Design review of a minibinder against a glyoxalase family protein

Target, a glyoxalase family protein: MFSHVCIGVVDFDRAFAFYSTQAEALGLSLRFVDRASPWAGWQPAEGGRPLFVITAPYDGKPATPGNGQMTAFLAADRKTVDRCHALALSMGATCEGPPGLRPEYHANYYGAYFRDADGNKICVCVHDPLP

Starting binder: SNGRELDDFEFADPEDKETARDILDRIDELSEEEAADEVVALLERMYRNKESRRNIPAVFYLVMKKGKKEVAYEAAERHEEYKARENQ

All structures and effects on binding described here are computed estimates, and none was measured.

Round 1. Upon F60W, the complex with the target was predicted to form far less readily. F60, in the binder's third helix, had packed against target L87, S90 and M91. Tryptophan kept all three and added a hydrogen bond to S90, while binder E80 lost one to that serine and binder R4 sat close to the like-charged target R35. The larger ring may have disturbed a close fit, and the starting design remained the incumbent.

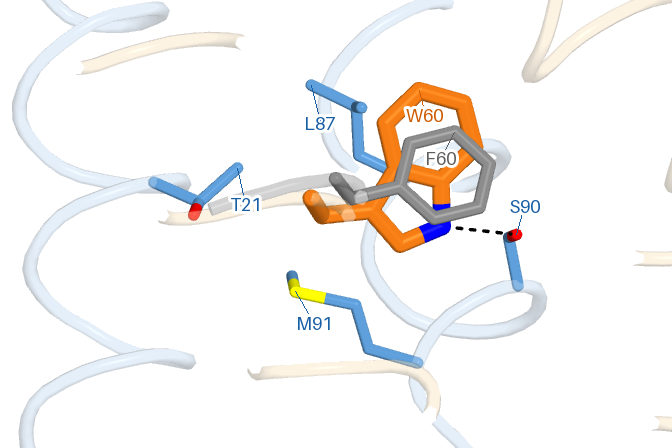
F60W beside target T21, L87, S90 and M91, with the old side chain in gray, the new one in orange and the target's residues in blue. Throughout, dashed lines are the polar contacts of just the one model drawn; the text follows the consensus of the predictions, so the two can differ.

Round 2. When Y61R was introduced into the incumbent, predicted binding declined steeply. Y61, also in helix 3, had rested on A17 and S20 of a target helix, and with arginine there the binder could not be placed with confidence. Those small residues plausibly offer a flat surface that suits a ring better than a flexible, charged chain.

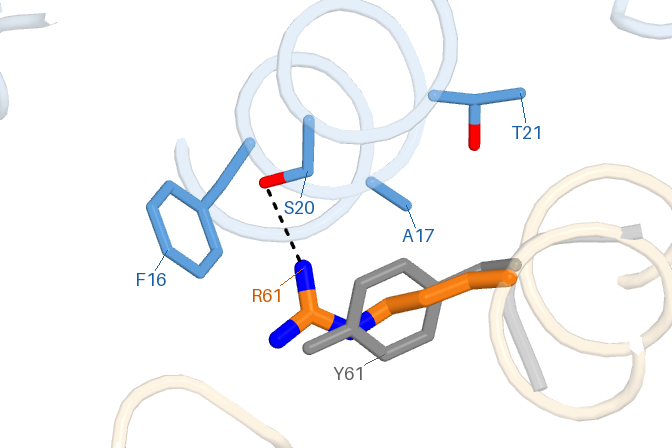
Y61R with target F16, A17, S20 and T21.

Round 3. The pair R4N/Y73I pushed modelled binding sharply downward. R4, in the binder's N-terminal loop, had touched target D13, and Y73 in helix 4 had spanned target A25, R83 and L87. The variant had no reliable binding position. Both replacements were shorter and may have fallen short of their partners, but their effects could not be separated.

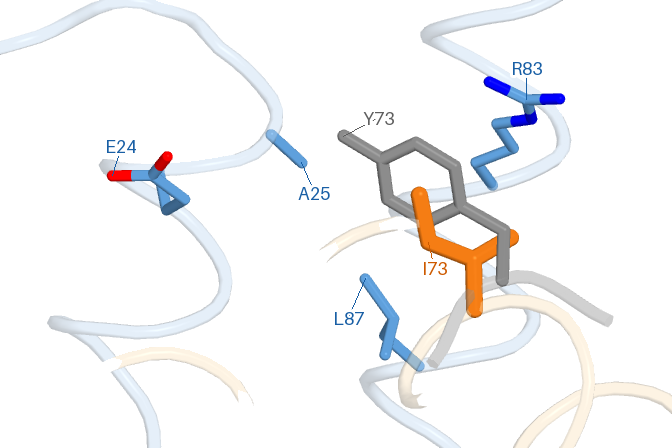
Y73I with target E24, A25, R83 and L87.

Round 4. P57L/Y61N left the binder with a much weaker expected hold on the target. In helix 3, P57 had leaned on target M91 and Y61 had covered target A17 and S20. No dependable arrangement of the complex emerged. Asparagine, like arginine before it, removed the ring at 61, although the simultaneous loss of proline could equally have been responsible.

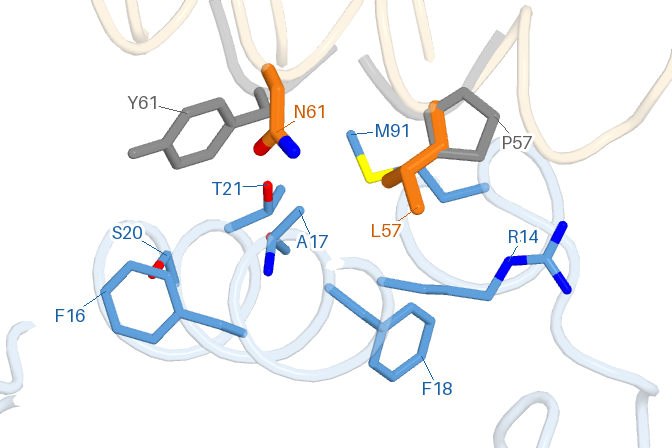
P57L/Y61N with target R14, F16, A17, F18, S20, T21 and M91.

Round 5. With F60L/A76H, the computed complex formed much less readily. Binder F60 had lain across target L87, S90 and M91, while A76 in helix 4 had packed on target A86 and L87 and hydrogen-bonded to S90 through its backbone. The variant's placement was uncertain. Leucine offered less surface and histidine demanded more room, so either could have spoiled the fit against this target helix.

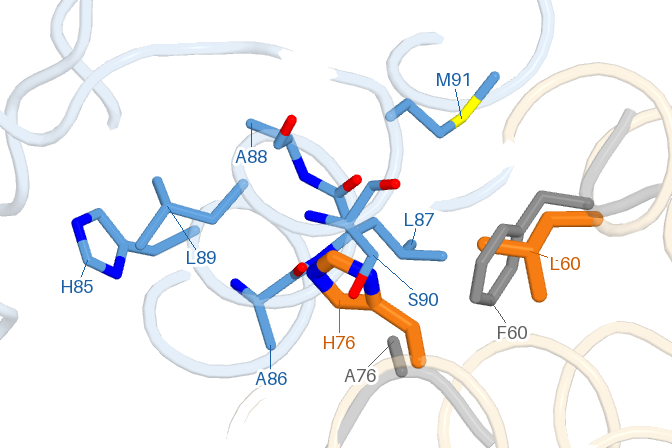
F60L/A76H laid onto the earlier design's pose, with target A86, L87, L89, S90 and M91.

Round 6. Once A72D was made in the incumbent, predicted binding fell a long way. A72, in helix 4, had only grazed target L87, yet the aspartate variant could not be docked convincingly. So light a contact explained little. Aspartate forms helices less readily than alanine, which may have mattered here, as may a charge next to leucine.

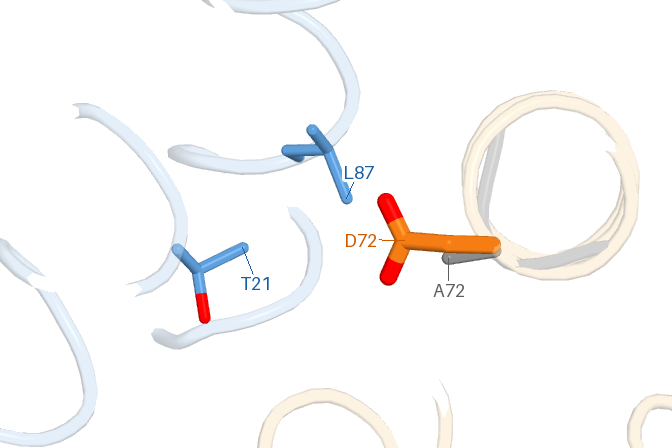
A72D laid onto the earlier design's pose, with target T21 and L87.

Round 7. In the prediction, F60N/K83Y drove binding far down. N60 merely brushed target T21 and S90 in place of phenylalanine's packing on L87, S90 and M91. In helix 4, binder K83 had hydrogen-bonded to the backbone of target L89, whereas Y83 found no steady partner. The binder shifted, its E80 lost both hydrogen bonds to target S90, and its R4 and F9 met target R35 and D13, respectively. A small polar residue seemed a poor cover for the leucine and methionine, though neither substitution was tested alone.

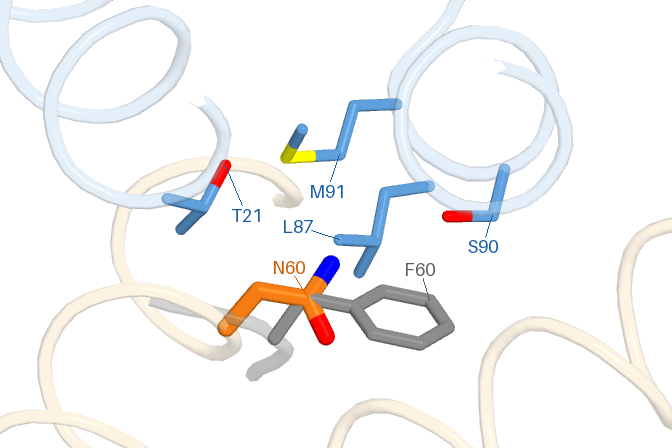
F60N with target T21, L87, S90 and M91.

Round 8. By the modelling, I56F left the binder holding the target far less tightly. I56 in helix 3 had made only glancing contact with target S90, and the phenylalanine variant settled into no trustworthy position. The original contact did not account for a loss this large. The ring may have crowded either the interface or the binder's own helices.

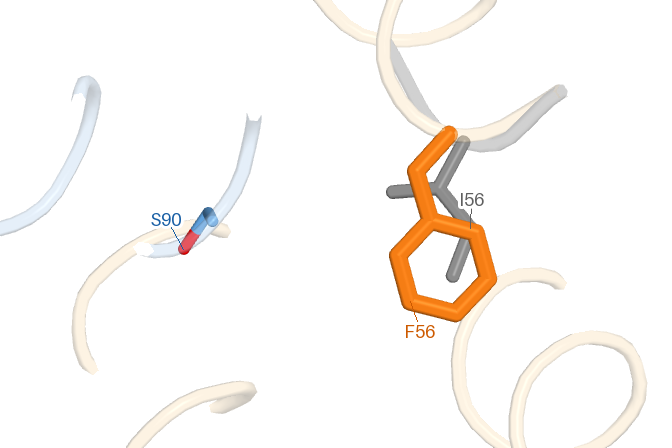
I56F laid onto the earlier design's pose, with target S90.

Round 9. Upon P57L alone, the complex was expected to form far less readily. The packing of binder P57 on target M91 gave way to an unresolved binding mode. This showed that P57L was sufficient for a loss like that in round 4, leaving the effect of Y61N unknown. Proline is compact and restrains the backbone, and either property may have been needed at this point in helix 3.

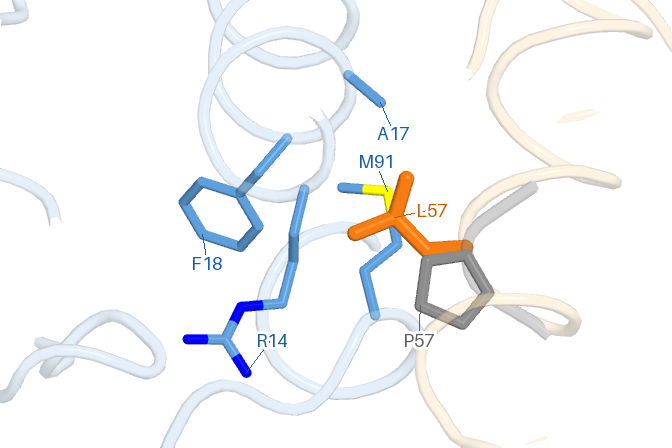
P57L with target R14, A17, F18 and M91.

Round 10. When P57V/Y73W was introduced, modelled binding dropped heavily. Binder P57 had met target M91, and binder Y73 had bridged target A25, R83 and L87, but the variant's contacts could not be read with confidence. Valine gave up proline's backbone restraint, and tryptophan kept an aromatic ring while changing its size and shape. The loss could not be assigned to either.

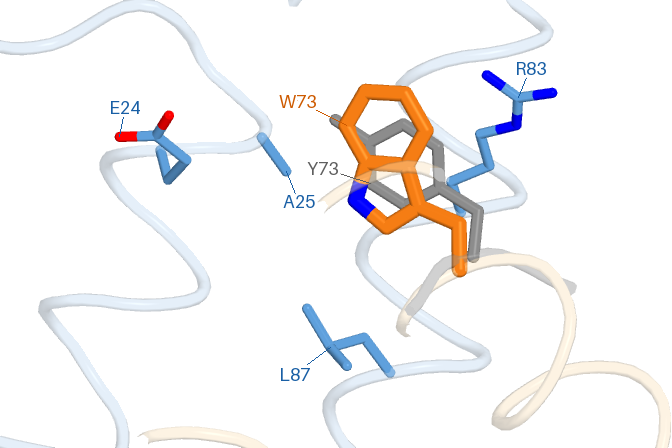
Y73W with target E24, A25, R83 and L87.

Round 11. N2W sent predicted binding steeply downward. N2, in the binder's N-terminal loop, had packed on L30 in a target strand, whereas W2 just reached target M91 in a shifted complex. Binder R4 lost its contact with target D13, and binder A76 lost target A86. The large hydrophobic ring apparently favored another placement of the loop at the expense of existing contacts.

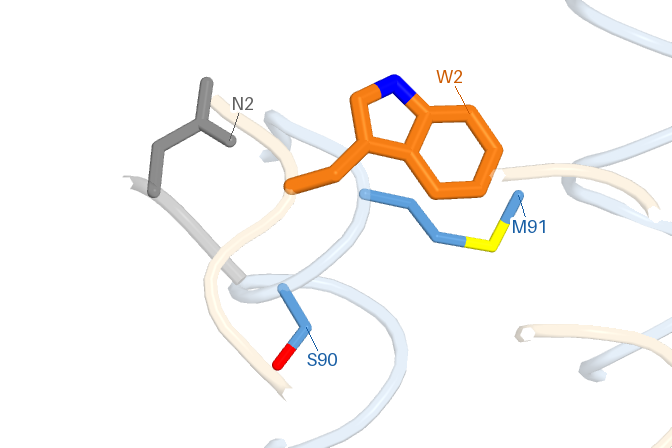
N2W with target S90 and M91, the old binder laid onto the new pose.

Round 12. R4E/P57V left the binder with a far looser predicted grip. Binder R4 had touched target D13, but E4 made no steady contact, perhaps because the two acids repelled. V57 kept target M91 and added R14, A17 and F18. Binder R53 also reached target G92, and binder R54 formed salt bridges with target D11 and D13. These added contacts did not explain the outcome, and neither substitution could be singled out.

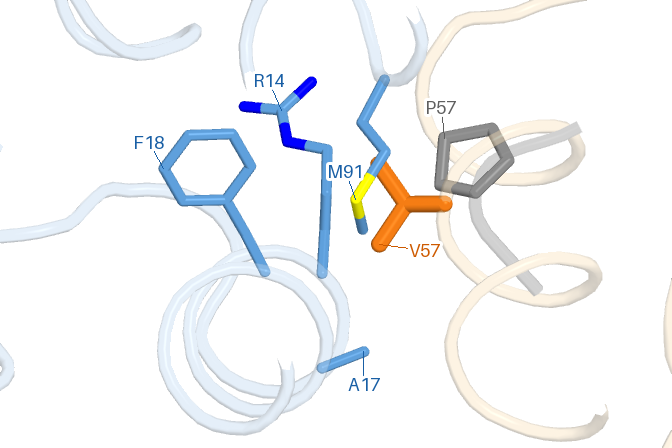
P57V with target R14, A17, F18 and M91.

Round 13. With A76D, the modelled complex formed much less readily. Binder A76 had sat against target A86 and L87, close enough for its backbone to bond to target S90, and the aspartate variant had no credible docking position. A tight, nonpolar contact probably left little room for a larger side chain and little water for its charge. The starting design was still the incumbent.

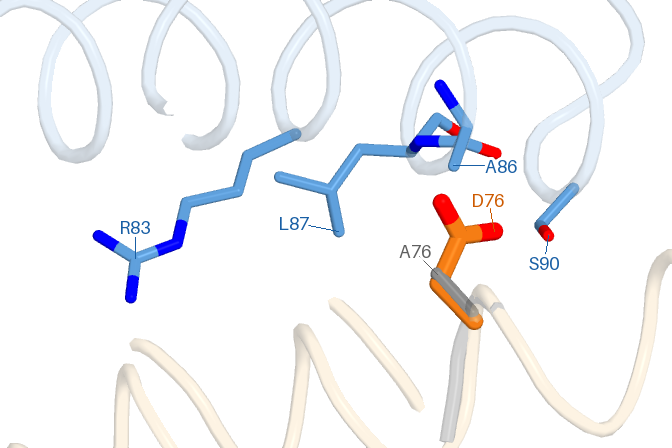
A76D laid onto the earlier design's pose, with target R83, A86, L87 and S90.

Round 14. When E5D/E80A was introduced into the incumbent, predicted binding improved. Binder loop position 5 had no steady target contact before or after. In helix 4, E80 had packed on target L89 and hydrogen-bonded to both the side chain and backbone of S90, which A80 barely reached. Binder R4 moved from target D13 to F16, and binder F9 and P57 both gained target A17. The glutamate's hydrogen bonds were thus dispensable, and the binder may have seated better around A17, though neither substitution could be credited alone. Both were carried forward in the new incumbent.

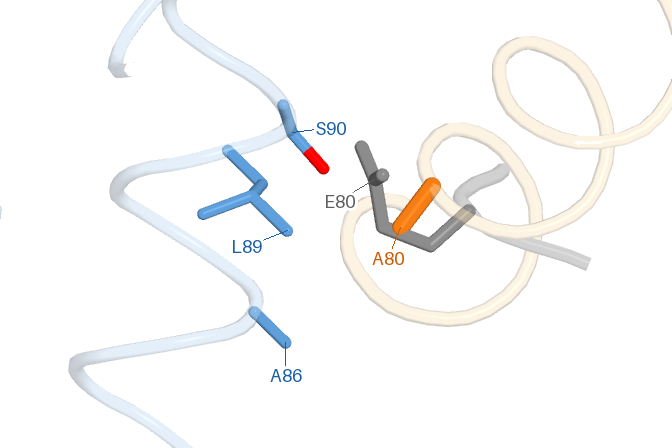
E80A with target A86, L89 and S90.

Round 15. I56V/A76Q pushed computed binding well below the incumbent's. Binder I56 had skimmed target S90 and M91, while binder A76 had packed on target A86 and L87 with a backbone hydrogen bond to S90. The variant could not be positioned reliably. Glutamine was another residue larger and more polar than alanine, consistent with limited room at 76, but the shortening at 56 may also have contributed. The pair was discarded.

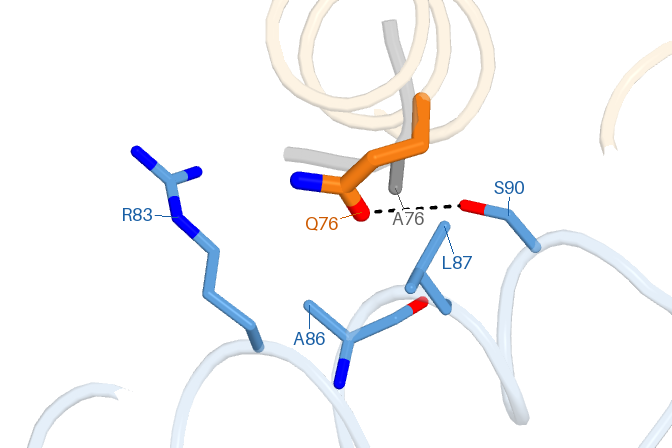
A76Q laid onto the earlier design's pose, with target R83, A86, L87 and S90.

Round 16. K83I left the binder with a tighter predicted hold on the target. Binder K83 in helix 4 had hydrogen-bonded to the backbone of target L89, and isoleucine packed on target S90 instead, while binder M64 lost a contact with target L87. A compact hydrophobic side chain may have suited this edge better than a flexible lysine, whose exposed hydrogen bond competed with water. It also made a contact that tyrosine had not in round 7. K83I joined E5D/E80A in the incumbent.

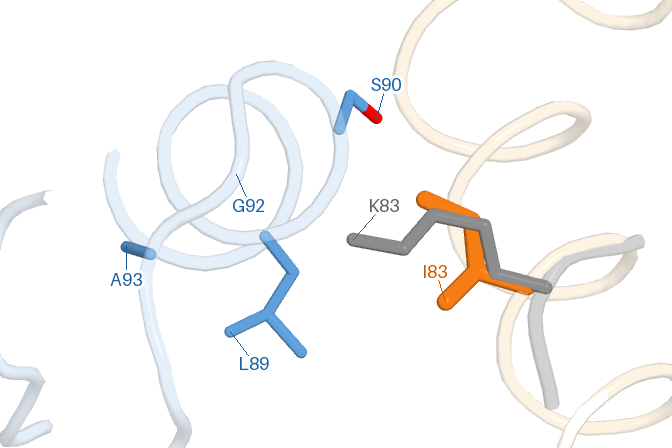
K83I with target L89, S90, G92 and A93.

Round 17. Upon G3E/P57L, the complex was predicted to form far less readily. Binder G3, in the loop, had lacked a steady partner, and E3 made a salt bridge with target R35. L57 kept target F18 and M91 but exchanged A17 for R14. The binder shifted, and its E77 gained a salt bridge to target R83, but its F9 lost target A17 and its Y61 lost target F16 and S20. The new salt bridges evidently did not offset the disruption. P57L was the natural suspect after round 9, though G3E was never tested alone, and neither was kept.

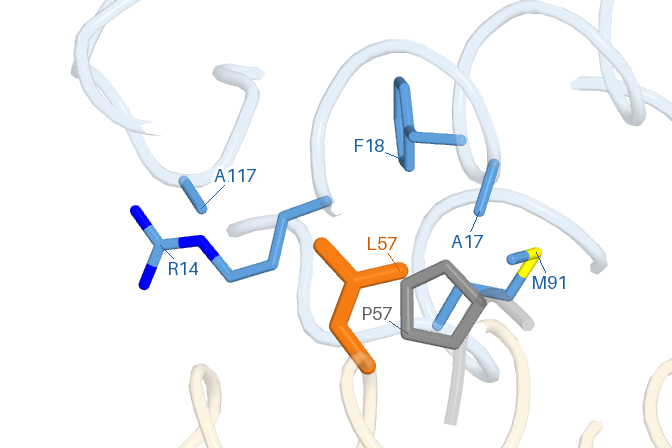
P57L with target R14, A17, F18, M91 and A117.

Round 18. When A72G was introduced, expected binding declined sharply. Alanine and glycine at this binder position both touched target L87 only faintly, so the contacts offered no explanation. Glycine and aspartate are both poorer helix formers than alanine, which suggested that A72 served mainly to support helix 4. The incumbent was retained.

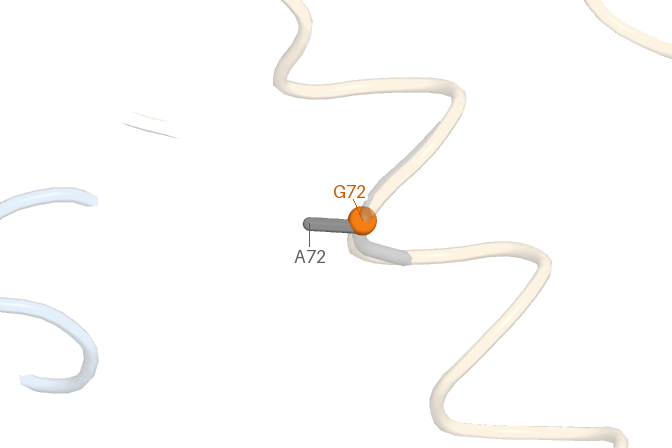
A72G, with no target residue near enough to be drawn.

The best design overall came from round 16 and carried E5D/E80A/K83I. It was predicted to bind far better than the starting design, with a confidently modelled interface.

Final binder: SNGRDLDDFEFADPEDKETARDILDRIDELSEEEAADEVVALLERMYRNKESRRNIPAVFYLVMKKGKKEVAYEAAERHAEYIARENQ

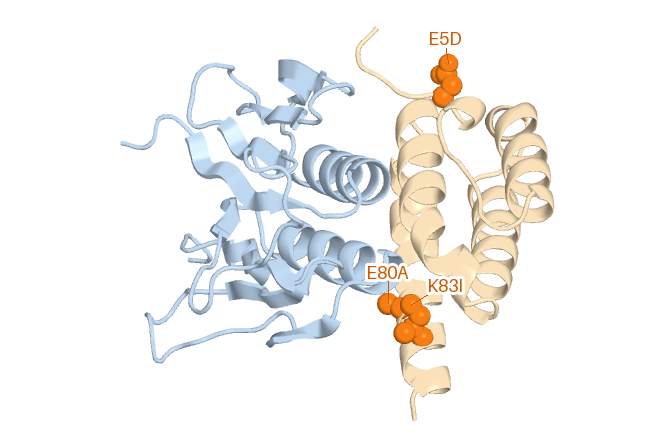
The whole final complex, with the target in pale blue, the binder in pale orange and the side chains that differ from the start as orange spheres.

The predictions favored a binder that covered two helical stretches of the target, D13 to A25 and R83 to M91, with closely fitted, largely nonpolar side chains. In helix 3, that meant phenylalanine at 60 on target L87, S90 and M91, tyrosine at 61 on target F16, A17 and S20, proline at 57 on target A17, F18 and M91, and isoleucine at 56 on target M91. In helix 4, it meant tyrosine at 73 across target A25, R83 and L87, a small alanine at 76 against target A86 and L87, and a helix-supporting alanine at 72. Position 73 was only ever changed alongside another, so its preference was less certain.

At the edge near target S90, the predictions favored isoleucine at binder position 83 and accepted alanine at 80, tested together with aspartate at 5. The binder's loop contributed N2 on target V33 and a salt bridge from R4 to target D13, although R4 also lay near the like-charged target R35. Binder F9 on target D13 and A17, M64 on target T21 and E24, H79 on target S90, and the salt bridge from K69 to target E24 completed the interface but were never varied.

The predictions argued against bulkier rings at binder positions 2, 56 and 60, a positive charge in place of the ring at 61, replacing proline at 57, aspartate or glycine at 72, and larger polar residues at 76. Extra hydrogen bonds and salt bridges appeared in several of the weaker variants, so preserving the fit of the two helices looked more valuable than adding polar contacts.